User: The target is a globin domain-containing protein from Pseudoalteromonas.

Target sequence: MSLSTAQKRLLQQNIKHLKPNFHQFTLQFHTLANKHSLHMTLPSQESINRRSYLLFCALNKVVMHLDDLKQVTPFIEYLANNLSFLNVTSQDIDNLTNAFMKTVESMQEPMSEQLKDAWQLATRLFANIVKCYLFSYSNVIPLQDNFAVRRTS

Starting nanobody, numbered sequentially along the chain: QVQLVESGGGLVQPGGSLRLSCAASGFTSDALVIGWYRQAPGKQRELVARFIALVIKEYADSVKGRFTISGDNAKNTVYLQMNSLKPEDTAVYYCNAKEFSSSGSRGAYEYWGQGTQVTVSS

Every structure and effect on binding here is a computed estimate, presumably reasonable but not measured.

What happens with R106G and Y109D in the binder's CDR3?

Model: The pair is strongly disfavored by the calculation. In the starting template, R106 rests against target T89, F135 and T152, while Y109 lies on target A148 and hydrogen-bonds to R151. The mutant has no reliable docking position. Losing two large side chains may cost too much contact, but their effects cannot be separated.

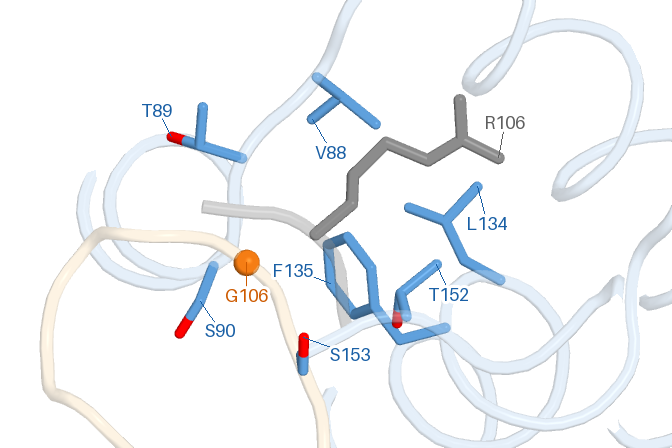
R106G near target T89, F135 and T152, with the old side chain gray, the new one orange and target residues blue. The close-ups each come from a single predicted structure, whose polar contacts are dashed; the text goes by what most predictions agree on, which may be fewer bonds.

User: What about S102D, in the same loop?

Model: Predicted binding is essentially unchanged. Binder S102 only grazes target S90, Q91 and D94, and aspartate finds no lasting partner, so little seems to be at stake in this pose. Elsewhere, binder D30 gains contact with target M1. The template stays.

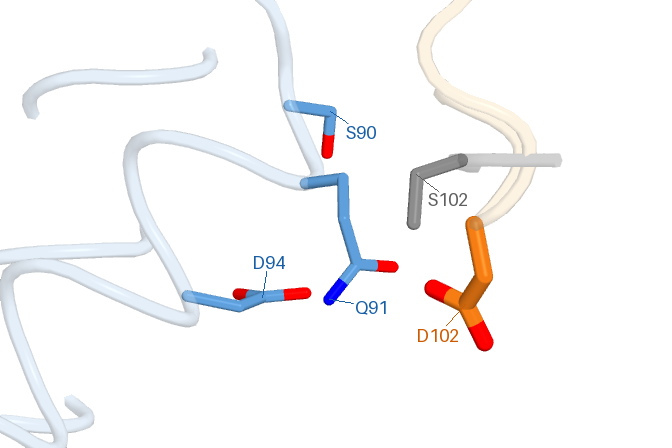
S102D with target S90, Q91 and D94.

User: And R106Y with G107L?

Model: Predicted binding is reduced. Tyrosine replaces the arginine lying against target T89, F135 and T152, and leucine adds bulk where glycine skims target R151 and T152. The mutant cannot be placed with confidence, and either edit could be responsible.

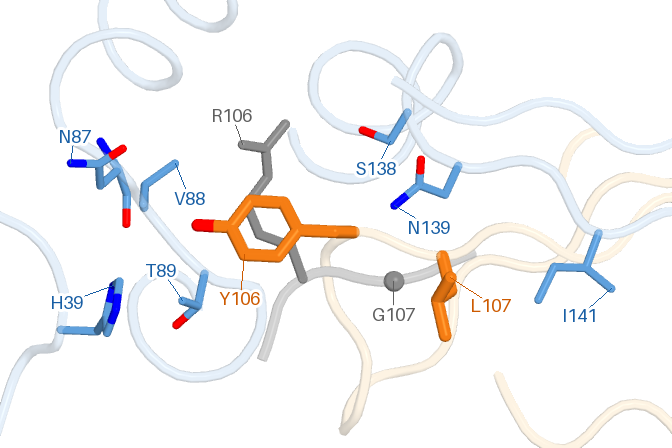
R106Y and G107L with target residues including N87, V88 and T89.

User: How do I56S and K57H in CDR2 fare together with S102Y?

Model: The predicted effect is strongly negative. Binder I56 makes a hydrophobic contact with target I129, whereas K57 merely brushes target K70 and S102 is peripheral. The mutant's pose is uncertain. A small polar serine seems a poor partner for I129, though nothing isolates that edit.

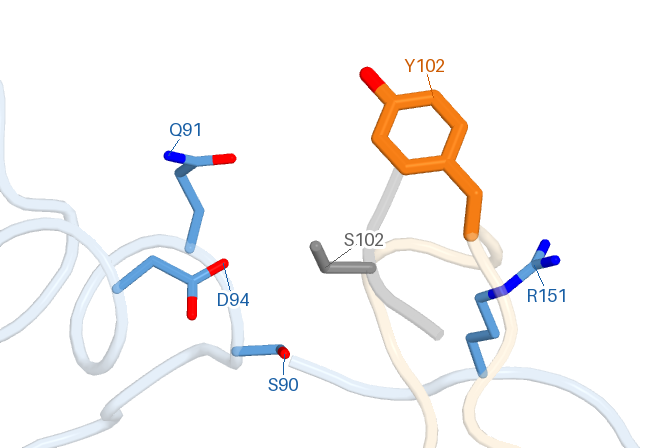
S102Y laid onto the template's pose, near target S90, Q91 and D94.

User: What does I52G do alone?

Model: It is computed to be highly unfavorable. Binder I52, in CDR2, sits against target C132 and Y133 on a helix, and with glycine no dependable pose emerges. This single edit suggests that nonpolar bulk is needed here, although glycine may also loosen the loop.

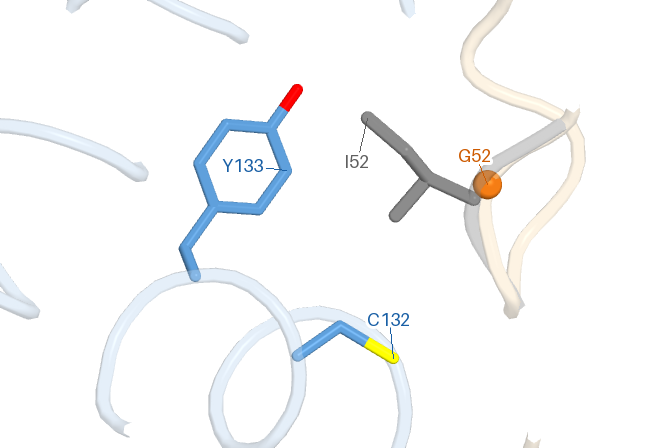
I52G laid onto the template's pose, beside target C132 and Y133.

User: And R106Y without G107L?

Model: This too is disfavored by the calculation. The arginine's contacts with target T89, F135 and T152 give way to an uncertain pose, so R106Y is enough to cause a decline. Arginine's flexible reach or its charged tip may suit this site better than a rigid ring.

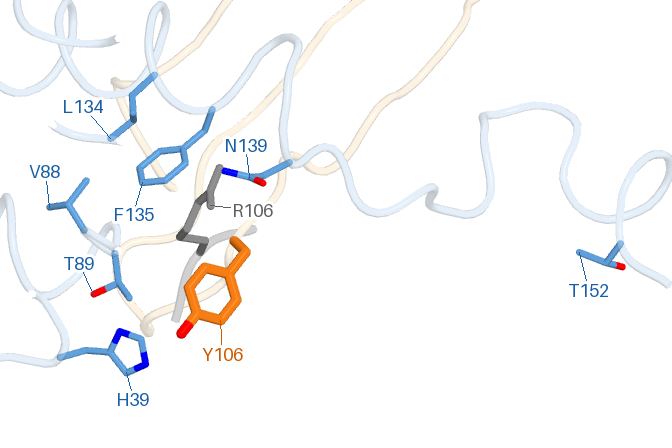
R106Y with target V88, T89, F135 and T152.

User: What about I56M, S101H and Y109R?

Model: Predicted binding is greatly reduced. In the template, I56 meets target I129, S101 has no consistent partner, and Y109 touches target A148 and bonds to R151. No trustworthy pose remains. Methionine changes the hydrophobic shape, and R109 might repel target R151, but neither explanation is tested alone.

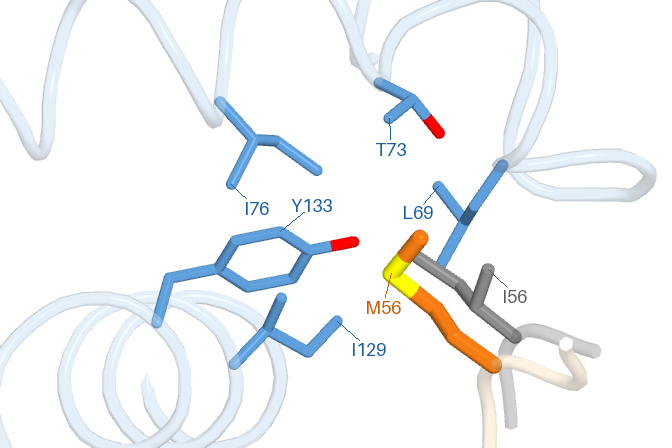
I56M among target L69, T73, I76, I129 and Y133.

User: How about A31V in CDR1, with S103N and E110Y in CDR3?

Model: The combination is computed to be very unfavorable. Binder A31 nestles against target K131, while S103 makes no steady contact and E110 hardly reaches target A148. The mutant's placement is unresolved. Branched valine might crowd a spot that suits alanine, but all three side chains grow.

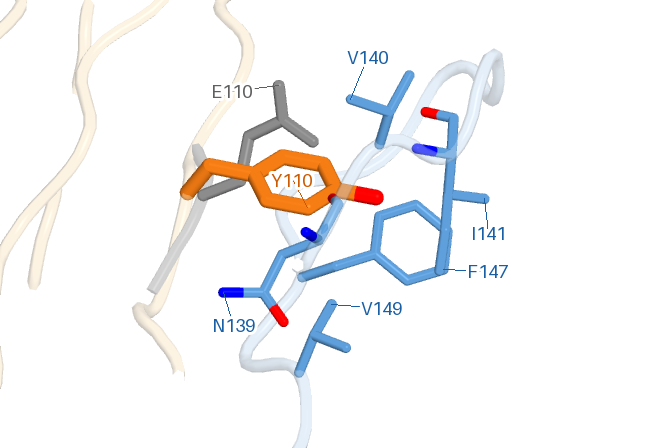
E110Y laid onto the template's pose, near target N139, I141 and V149.

User: And A31V with G104D and A108F?

Model: The calculation strongly disfavors this mutant, which also lacks a reliable pose. Besides the change against target K131, it adds charge where G104 grazes target Q91, and a ring where A108 skims target N139, V149 and R151. The recurrence of A31V casts suspicion on it without proving it responsible.

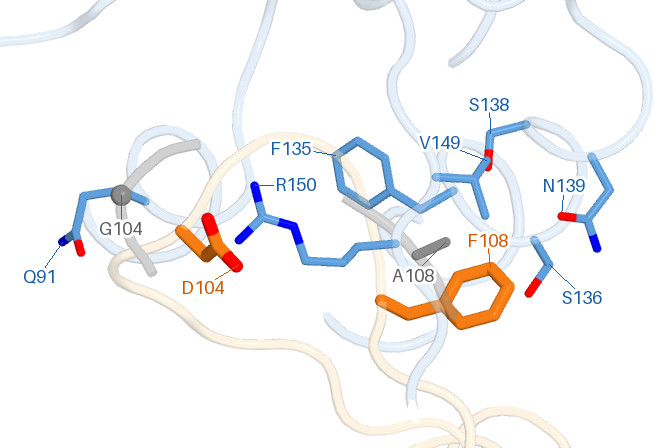
A108F and G104D with target residues including Q91, N139 and V149.

User: What happens with L32I and V33I in CDR1?

Model: Predicted binding is improved, and this mutant becomes the template. Binder position 32 still touches target C132 lightly, position 33 still presses against it, and the overall pose shifts. The extra carbon at 33 may fit the nonpolar cysteine better, but the unchanged partners do not explain the gain or show which edit supplies it.

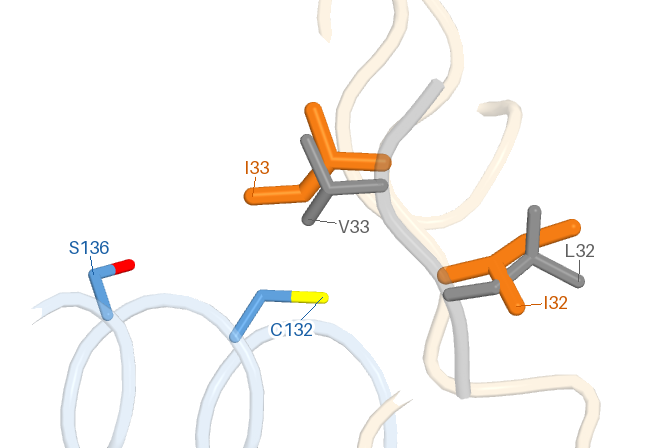
V33I and L32I with target C132 and S136.

User: On that template, what do G104L, S105P and Y109D do?

Model: The predicted effect is strongly positive, and all three are carried forward. Binder S105 only brushes target F135, whereas P105 settles against target T89 and forms a backbone-to-backbone hydrogen bond with S90. Position 104 stays marginal, going from light contact with target T89, S90 and Q91 to S90 alone. Y109, which lies on target I141 in the shifted pose, becomes an aspartate just reaching S153. Elsewhere, binder D30 gains a hydrogen bond to target N128 involving the backbone.

Proline may hold CDR3 in a shape suited to backbone pairing, though the credit belongs to the group. Y109D also appears in a disfavored mutant, so tyrosine is evidently dispensable at least in this context.

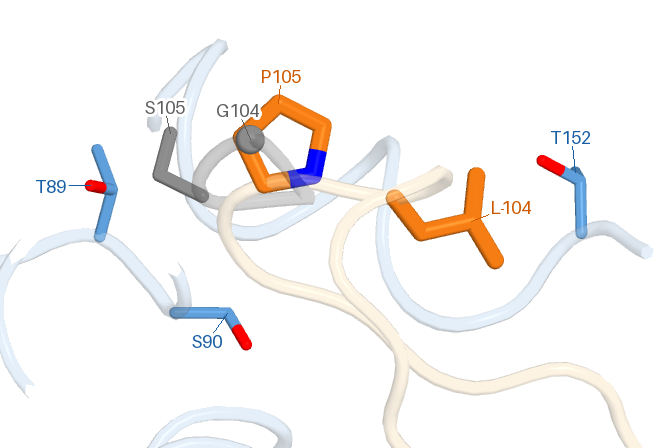
S105P and G104L with target T89, S90 and T152.

User: What about S101P?

Model: It is favored by the calculation and joins the template. Serine and proline alike only skim target S90, and binder R106 loses its contact with target T89. The contacts therefore do not account for the improvement; a stiffer CDR3 is one possibility.

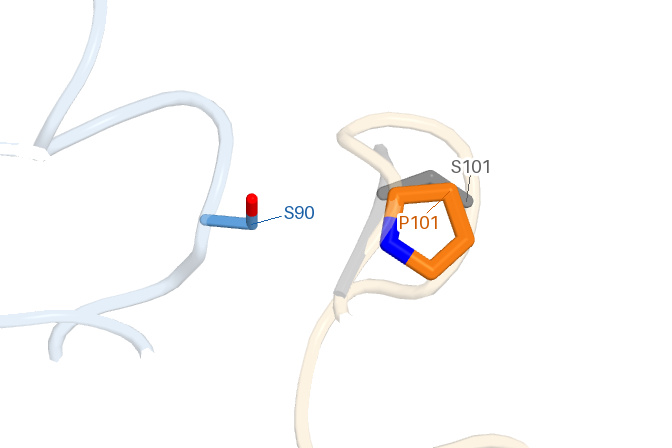
S101P beside target S90.

User: And A53M with K98R?

Model: Predicted binding falls sharply, so the template is kept. Binder A53, in CDR2, fits against target N128 and I129, while K98, in CDR3, scarcely touches target S136. The mutant has no well-defined pose. Methionine may be too long for alanine's place on the helix, although K98R could contribute.

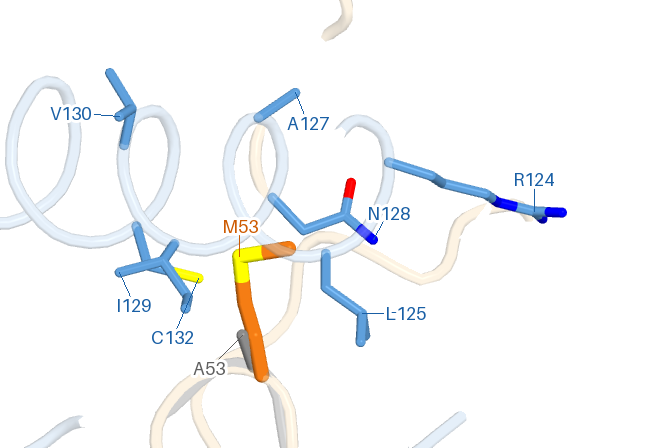
A53M laid onto the template's pose, near target L125, N128 and I129.

User: How do I56T and G107E fare?

Model: They are computed to be highly unfavorable. Binder I56 now covers target L69, T73 and I129, and G107 brushes target F135. The mutant's docking is uncertain. Threonine keeps the branching but is smaller and more polar, which may suit this largely nonpolar patch poorly. Serine, methionine and threonine at 56 all appear in disfavored mutants, though always with other edits.

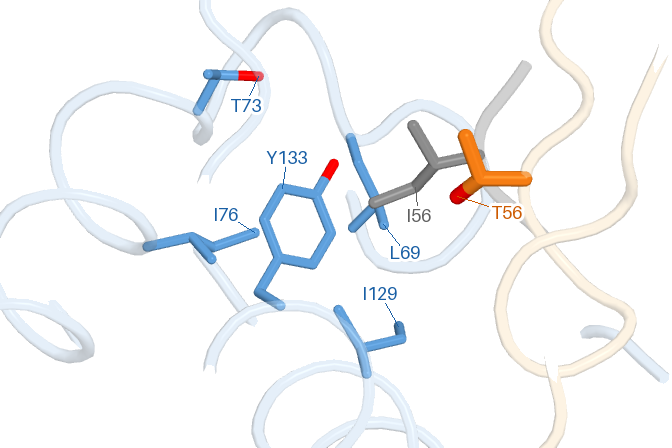
I56T among target L69, T73, I76, I129 and Y133.

User: What about I32P, S102P and L104S?

Model: The predicted effect is large and negative, with no credible pose. Binder I32 and L104 make only glancing contact with target C132 and S90, respectively, but S102 now hydrogen-bonds to target D94 and K131. Proline lacks serine's hydroxyl, and two new prolines could also distort the loops. The neutral result for S102D comes from the starting pose, which lacks these bonds.

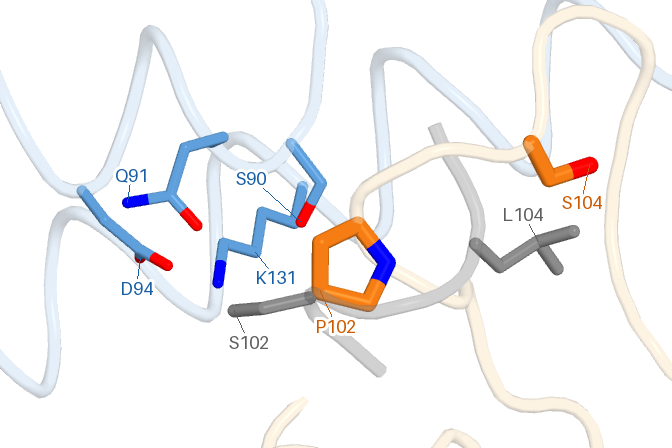
S102P and L104S laid onto the template's pose, near target S90, D94 and K131.

User: Which design is best overall?

Model: It is the template carrying L32I, V33I, S101P, G104L, S105P and Y109D. Its predicted binding is greatly improved over the start, and its modelled interface is confident.

Final sequence: QVQLVESGGGLVQPGGSLRLSCAASGFTSDAIIIGWYRQAPGKQRELVARFIALVIKEYADSVKGRFTISGDNAKNTVYLQMNSLKPEDTAVYYCNAKEFPSSLPRGADEYWGQGTQVTVSS

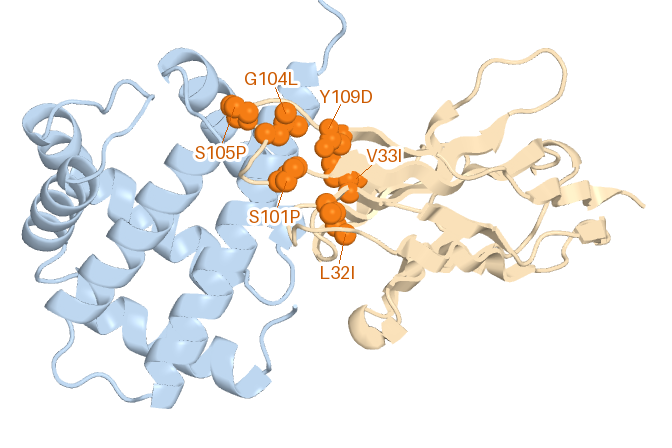
The final complex, with the target pale blue, the binder pale orange and side chains that differ from the start as orange spheres.

User: What does this target want from a binder?

Model: The predictions favor nonpolar coverage of its helices. Binder I33 and I52 meet target C132, with I52 also on Y133; V55 meets target L69; I56 covers target L69, T73 and I129; and the ring of F100 spans target K131, C132, F135 and S136. Small side chains appear to suit binder positions 31 and 53, both close against target N128.

Polar contacts surround this core. Binder D30 forms a salt bridge with target R124, S102 bonds to target D94 and K131, and E58 bonds to target Y133, despite the nearby like charge of target E77. In CDR3, the predictions favor proline at 101 and, as part of a group of edits, at 105, whose backbone pairs with target S90. They also favor keeping R106, which bonds to the backbone of target N87 and V88 and rests on F135.

The clearest edits to avoid are I52G and R106Y, each disfavored alone. More tentatively, since the evidence comes from combined edits, the predictions argue against enlarging A31 or A53, replacing I56, or giving up the hydrogen bonds of S102.